Side-chain edits in a minibinder against a universal stress family protein

The surface covered by this binder lay on a universal stress family protein from Veillonellaceae. It comprised the exposed edge of a beta sheet, a neighbouring helix, and a long, mostly looped stretch bearing prolines, aromatic rings and charged residues. Every structure and outcome described here was computed, and no binding was measured.

Target sequence: MIMLDYKRILVPYDGSEYAKRALDRAVSVARCCDGAKLFIATVSRPMPPMEKIAREKAYVFDADKKEPEKKDPGQVILDDSEKLIPEDIPHELIFRVGNPGSVLLDLSFEKNCDLVIMGNRGRGALKSLFMGSVSSHLASNVKCPILIIK

Starting binder, 90 residues: DEFNEDDLMAEISAIKEGGIYYVNISVEFKGRILIPKSISSSSRKELLKALKKIFKDDYKENGESYSKEALFFLQQAYREFKNIIKRVVR

Predicted structure:
């Protein structure tokens, strides 16, 4: 029996315990919905041009450039999220570089989301805060229901 | 000009259906779309090959028109997309 009718659920995911609990809840909600799809979104802030490239006269793109492997938590975080999603739950993994609040709000519109499920705090948030800046921004601005998981 | 985070956008998304990965990428710099492409394959190696070709072809055709900041961002986006495909596409 189908108990709920959400179809397109945005799940912001930053690898925090708050985000893991939110994703687990999103999976449970999706099982109660016929044809629900999860949009798992990890956002990293852009690295501004370094002072070093401001001094350079030119920059060259090189697809074969060998750089030290940078452990950007965004890629690892997104990969870890897939391990928490049962195979029978339709989902799309999204990595975007940009301002987290703006990007996630835009994604909620772009993907026609009818529900947002997210943690109340993100990675690195002060424990004294009741709600992180991203969750507060989305709660104020999304045009669909939002479920904030503690 | 002053750095503005909203001038930069790079996105990669992935869906797996029927053993095929559907990957969409986009790179924008100061409102200008640099790379809007979809690629699909059942193979991680083929996706990485396609990704490399897309970026190399764009650089060959448009690279002289890009600022050094845009080229730096393109290099960062390529690295991030490559790493996402390597980790997510199995």
């Amino acid at each position: 029996m189908i108990m709920l009718d959400y179809k397109r659920i945005l799940v912001p995911y930053d690898g925090s315990e708050y985000a893991k609990r939110a994703l687990d809840r999103a999976v449970s909600v999706a099982r109660c919905c016929d044809g629900a799809k999860l949009f798992i979104a990890t956002v990293s802030r852009p690295m501004p041009p370094m002072e070093k490239i401001a001094r350079e006269k030119a920059y060259v793109f090189d697809a074969d450039k060998k750089e030290p492997e940078k452990k950007d938590p965004g890629q690892v975080i997104l990969d870890d999220s897939e391990k928490l999603i049962p195979e029978d739950i339709p989902h799309e993994l999204i990595f975007r570089v940009g301002n987290p609040g703006s990007v996630l709000l835009d994604l909620s519109f772009e993907k026609n989301c009818d529900l947002v499920i997210m943690g109340n705090r993100g990675r690195g948030a002060l424990k004294s805060l009741f709600m992180g800046s991203v969750s507060s921004h989305l709660a104020s601005n999304v045009k669909c229901p939002i479920l904030i998981i503690k | 000009d002053e750095f503005n985070e909203d001038d930069l956008m790079a996105e990669i998304s992935a869906i797996k259906e029927g053993g095929i990965y559907y990957v969409n990428i986009s790179v924008e710099f100061k409102g200008r779309i640099l790379i809007p492409k979809s690629i699909s394959s059942s193979s991680r190696k083929e996706l990485l090959k396609a990704l490399k070709k897309i970026f190399k072809d764009d650089y060959k055709e448009n690279g002289e028109s890009y600022s050094k900041e845009a080229l730096f961002f393109l290099q960062q986006a390529y690295r991030e997309f490559k790493n996402i495909i390597k980790r997510v596409v199995r």

The binder's first strand extended the target's sheet, with A10, I12 and A14 making backbone hydrogen bonds to target V97, F95 and L93. Its two helices gathered around target Y59 and F61, and the second continued toward target Q75 and D79. Both chains began with a Y59 and a Q75, so the owner of a residue matters. All edits were in the binder, and each step was built on the running best and compared with it.

Step 1 changed L to Y at position 8, which was predicted to boost binding greatly, and the variant became the running best. Both side chains rested against target P46 from the first strand. Aromatic rings stack well on proline, so tyrosine may have made a better version of the same contact.

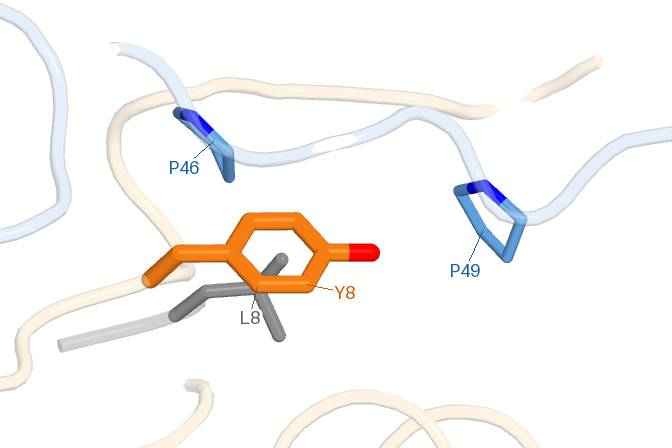
L to Y at position 8 beside target P46 and P49, with the old side chain gray, the new one orange and target residues blue. The close-ups each come from a single predicted structure, whose polar contacts are dashed; only those that persist from model to model count as bonds in the text.

Step 2 combined Y to W at position 59, K to D at position 68 and Q to W at position 75. Predicted binding diminished sharply, and the edits were dropped. Binder K68 had hydrogen-bonded to the backbone of target I53 and E56, and binder Q75 to that of target D62. These bonds vanished as the aspartate paired with target R55 and W75 lay against target M47 and K57. The long loop seemed to be held differently, though no single edit could be blamed.

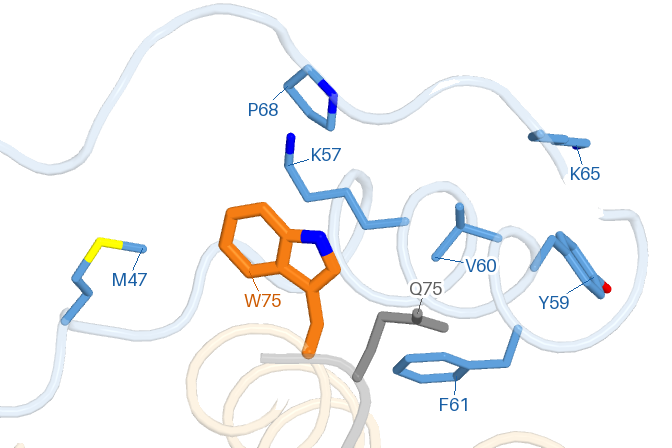
Q to W at position 75, with target M47, K57, Y59 and F61.

Step 3 paired F to M at position 3 with Y to L at position 59, and was predicted to diminish binding greatly. Neither was kept. Binder F3 had covered the proline-rich run from target P46 to P49, while binder Y59 had touched target V60 and F61. The variant could not be placed reliably on the target, leaving no new contacts to interpret.

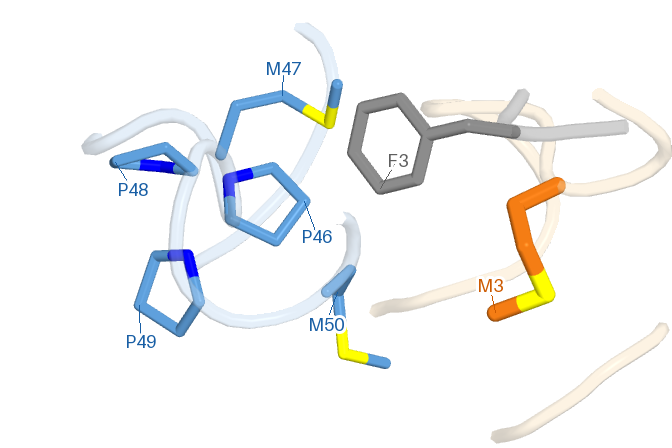
F to M at position 3, with target P46 through M50.

In step 4 the edits were Y to K at position 8, A to V at position 10 and K to V at position 52. Together they severely diminished modelled binding and were discarded. The old residues had contacted target P46, V97 and A63 respectively, and binder K52 had formed a salt bridge with target D64. Again no dependable complex emerged, so the cause remained open.

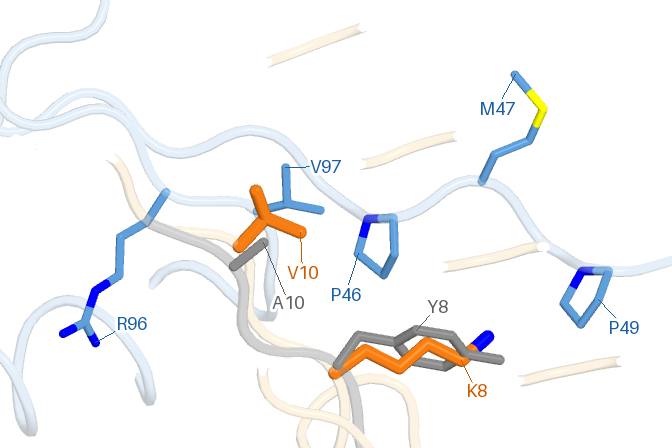
A to V at position 10 and Y to K at position 8, laid onto the earlier design's pose near target P46, R96 and V97.

Step 5 made Y to V at position 59 and I to F at position 84. This pair was predicted to boost binding and was carried forward. The valine, in the first helix, still touched target F61. In the second helix, I84 had met target Q75 and F95, whereas phenylalanine reached target L78, L93 and F95. Fuller coverage of that hydrophobic patch was a plausible reason, but the edits were not separated.

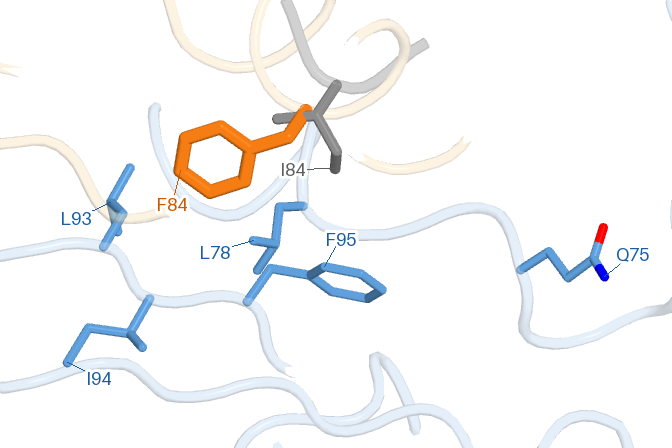
I to F at position 84, with target Q75, L78, L93 and F95.

Step 6 brought R to F at position 79, V to N at position 88 and R to K at position 90. The result was a boost in predicted binding and a new running best. Binder F79 exchanged a salt bridge with target E67 for contact along target K65 to P68, and binder N83 gained a hydrogen bond to target E67. Binder N88 stayed on target L93, while position 90 lost its salt bridge with target D79. Those charge pairs were apparently dispensable in this combination.

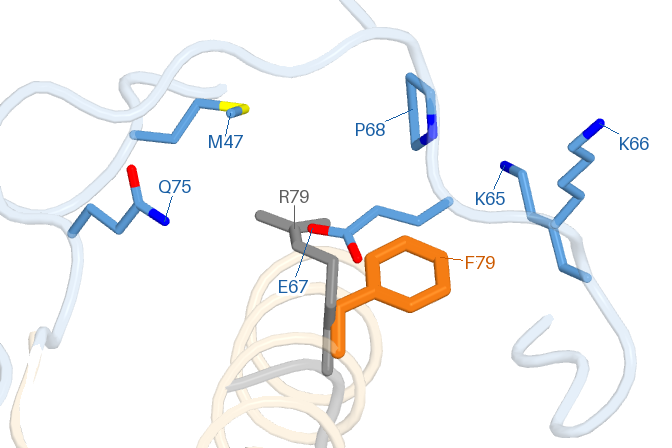
R to F at position 79, with target K65, K66, E67 and P68.

Step 7, I to R at position 15 with Q to F at position 75, was predicted to diminish binding steeply and was set aside. The arginine put a positive charge near target K37. The phenylalanine retained contact with target F61 but left target Y59 and could not hydrogen-bond to the target D62 backbone. Binder K68 also lost its bonds to the target backbone. Repulsion, a loosened loop or both could have been responsible.

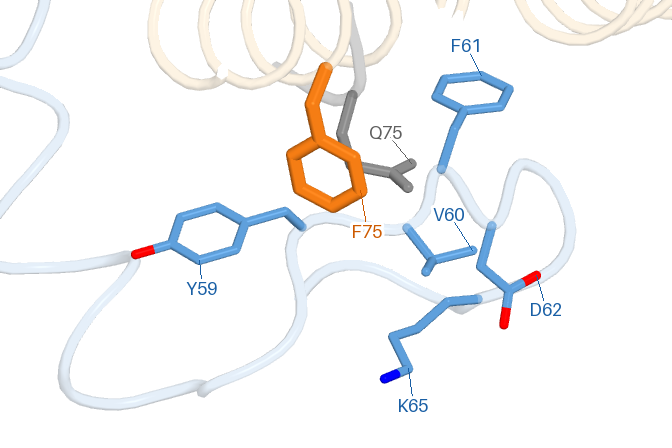
Q to F at position 75, with target Y59, F61 and D62.

Step 8 changed only F to H at position 79. Computed binding was diminished, so phenylalanine stayed. Where it had lain along target K65 to P68, histidine found no lasting contact, and the bond from binder N83 to target E67 disappeared. The smaller, more polar ring probably spanned the gap to this loop poorly.

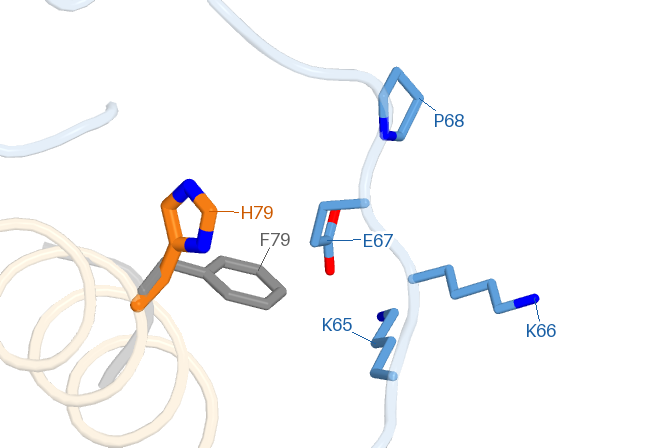
F to H at position 79, with target K65 through P68.

Step 9 joined E to M at position 11, Q to Y at position 75 and Q to W at position 76. They were predicted to diminish binding by a wide margin and went no further. Methionine gave up the salt bridge to target R96. Tyrosine bonded to the backbone of target K66 in place of D62, and tryptophan met target M50 and V97 in place of M47. Binder K68 again lost backbone bonds, suggesting another rearrangement of the loop.

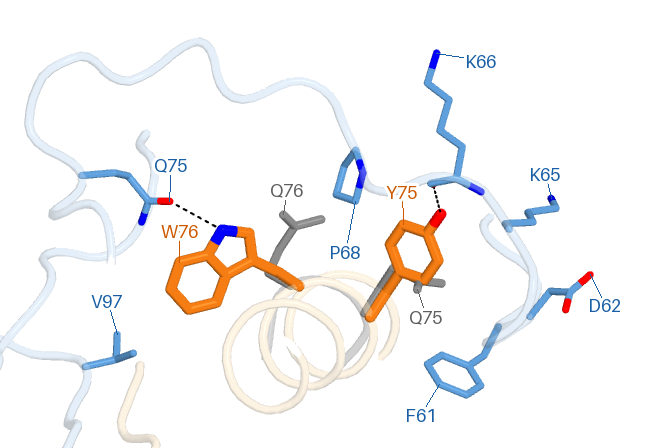
Q to Y at position 75 and Q to W at position 76, with target F61, D62, K66 and V97.

Step 10 tried Q to Y at position 76, which left predicted binding essentially unchanged and was not adopted. Contact with target M47 gave way to a hydrogen bond with target S44 and packing against target V97. The site could evidently house an aromatic ring, with gains and losses perhaps cancelling.

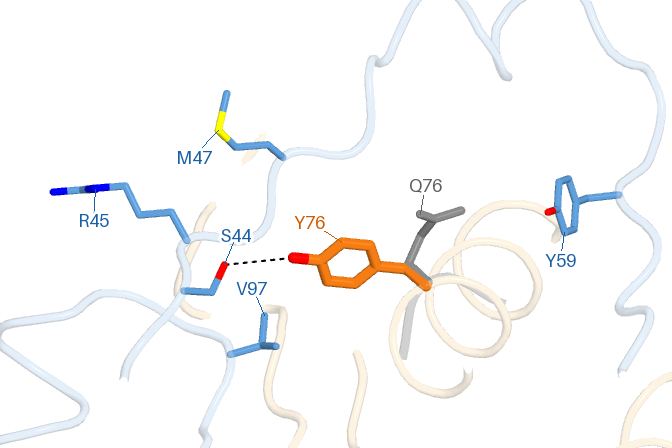
Q to Y at position 76, with target S44, M47 and V97.

Step 11 made E to R at position 5 and F to A at position 79. The pair diminished expected binding, and the running best stood. Binder E5 had formed a salt bridge with target R45, whereas arginine held no stable contact, and nearby binder F3 came off the target prolines. Alanine at 79 reached only target E67. Either loss could have contributed.

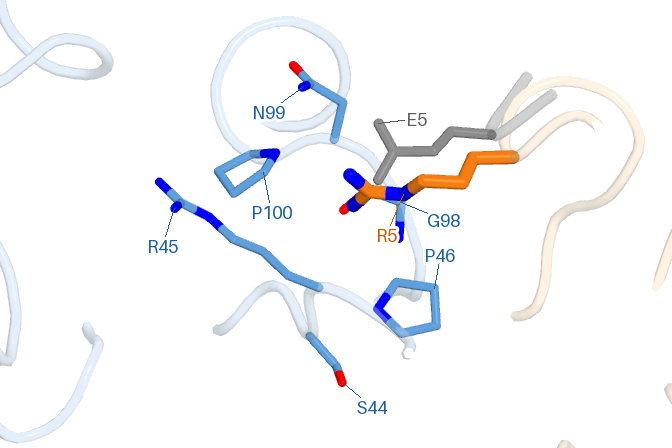
E to R at position 5, with target R45, P46 and N99.

Step 12 combined F to Y at position 79, E to L at position 80 and N to V at position 88. Modelled binding stayed about level, and none was retained. The contacts were also similar: tyrosine followed target K66 to P68, leucine kept target F95, and valine kept target L93.

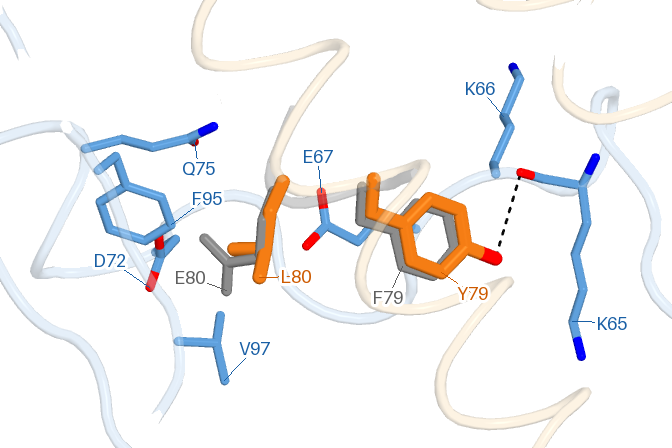
F to Y at position 79 and E to L at position 80, with target K66, E67, Q75 and F95.

In step 13, I to L at position 12, F to I at position 84 and N to V at position 88 made little difference to predicted binding, so the running best remained. Leucine preserved the backbone bond to target F95, though not the side-chain packing. Isoleucine touched target Q75, L78 and F95, and valine shifted to target D79. Phenylalanine at 84 was thus replaceable in this setting, a caution against crediting it alone for step 5.

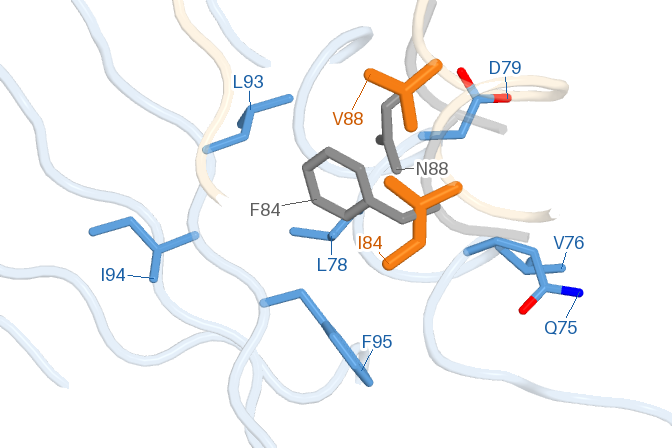
N to V at position 88 and F to I at position 84, with target L78, D79, L93 and F95.

Step 14 introduced R to A at position 87, N to V at position 88 and K to H at position 90. These were predicted to boost binding, and all entered the running best. Binder R87 had leaned on target D79, while alanine sat against target Q75 and V76. Valine lay on target L93, and histidine hydrogen-bonded to target D79 where lysine had lacked a regular partner. A small residue at 87 may have let the helices fit more closely, although its share was not isolated.

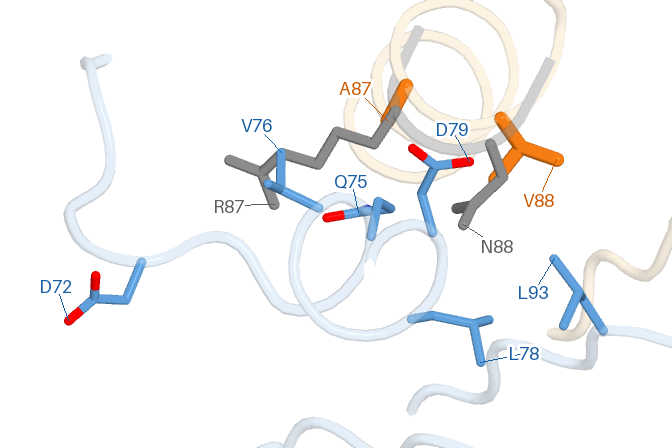
R to A at position 87 and N to V at position 88, with target Q75, V76, D79 and L93.

Step 15 paired A to Q at position 10 with Q to E at position 75. Predicted binding was greatly diminished, and both were rejected. Position 10 kept its contacts with target V97. Glutamate gained a salt bridge to target K65 and a hydrogen bond to target Y59, but lost the bond to the target D62 backbone. Glutamine's amide can donate a hydrogen bond and a carboxylate cannot, which may have mattered, as may the added bulk at 10.

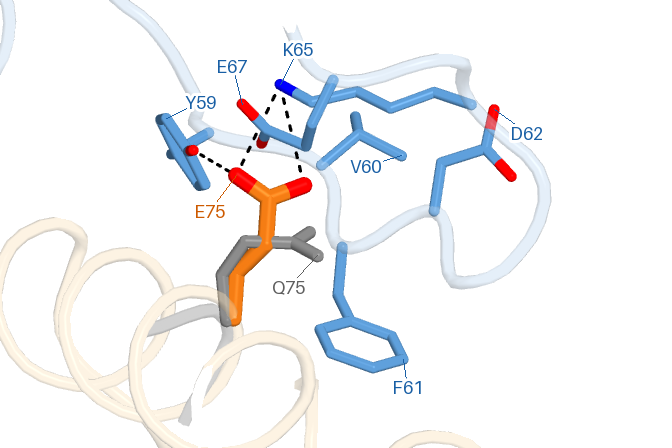
Q to E at position 75, with target Y59, F61, D62 and K65.

Step 16 changed F to R at position 79, with no appreciable effect on computed binding, and phenylalanine was kept. Arginine lay against target E67 and K70, despite the lysine's like charge, instead of target K65 to E67. Taken with the histidine, alanine and tyrosine variants, this suggested that reaching the loop mattered more than being aromatic.

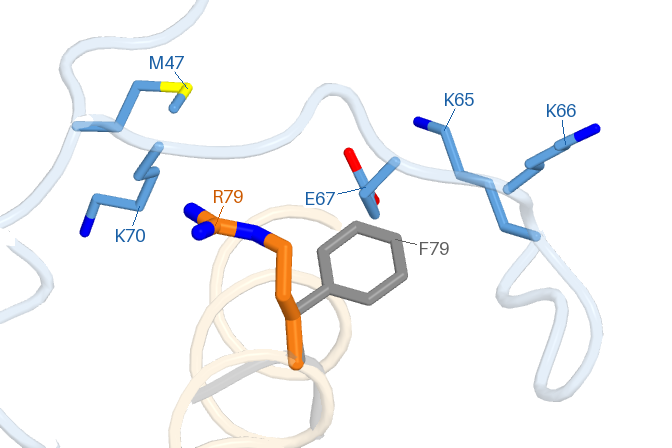
F to R at position 79, with target K65, K66, E67 and K70.

Step 17, V to K at position 88, was predicted to diminish binding strongly and was not kept. Lysine still touched target L93 and added salt bridges to target D79 and E82, so its own contacts did not explain the result. Placing a charge against a hydrophobic patch may have been costly, and binder E80 also lost its contacts with target K70 and V97.

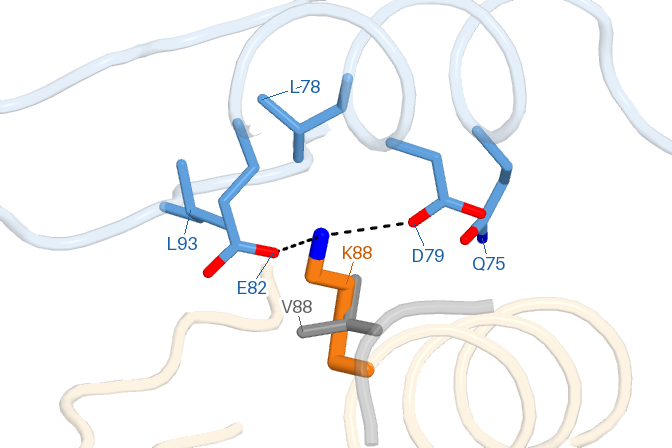
V to K at position 88, with target D79, E82 and L93.

Step 18 changed E to L at position 80. The edit diminished predicted binding, so glutamate remained. Leucine held on to target F95 but lost the salt bridge to target K70, the side-chain hydrogen bond to target Q75 and the contact with target V97. The same edit had been tolerated among those of step 12, possibly because glutamate lacked these partners in that earlier design.

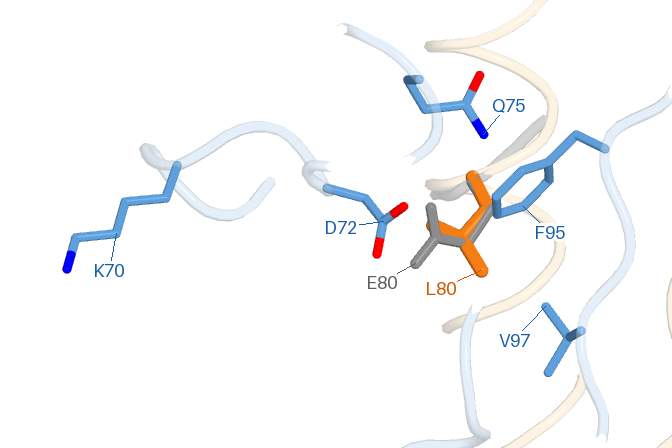
E to L at position 80, with target K70, Q75, F95 and V97.

The best design overall came from step 14 and carried the edits of steps 1, 5, 6 and 14. It was predicted to bind far better than the start, from which it differed by Y8, V59, F79, F84, A87 and H90, position 88 having returned to valine.

Final sequence: DEFNEDDYMAEISAIKEGGIYYVNISVEFKGRILIPKSISSSSRKELLKALKKIFKDDVKENGESYSKEALFFLQQAYFEFKNFIKAVVH

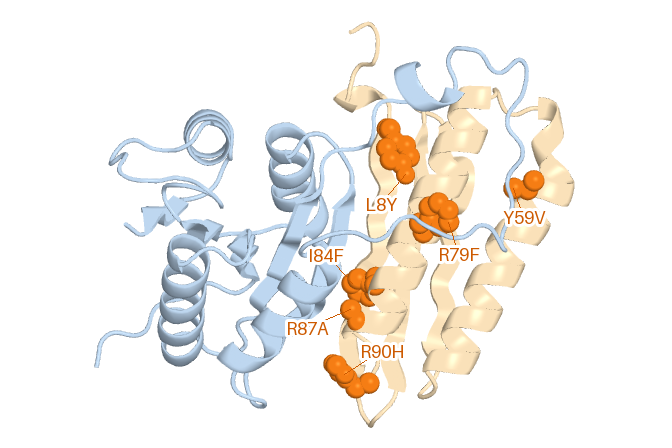
The whole final complex, with the target pale blue, the binder pale orange and side chains that differ from the start as orange spheres.

The predictions favored a binder that paired its strand with target L93 to V97 through positions 10, 12 and 14 while holding the long loop with its helices. Tyrosine at binder position 8, against target P46, gave the clearest single gain. The preferred designs also kept F3 on the target prolines, E5 and E11 opposite target arginines, and K68 and Q75 hydrogen-bonded to the target backbone. Every variant that replaced binder Q75 fared far worse, although it, like the rest of that group, was only edited alongside other positions.

Further along the binder's second helix, the predictions favored a large side chain such as phenylalanine or arginine at 79, glutamate at 80, a hydrophobic residue at 84, and the combination of A87, V88 and H90. They argued against histidine at 79, lysine at 88, and trading hydrogen bonds to the target backbone for extra bulk or new salt bridges.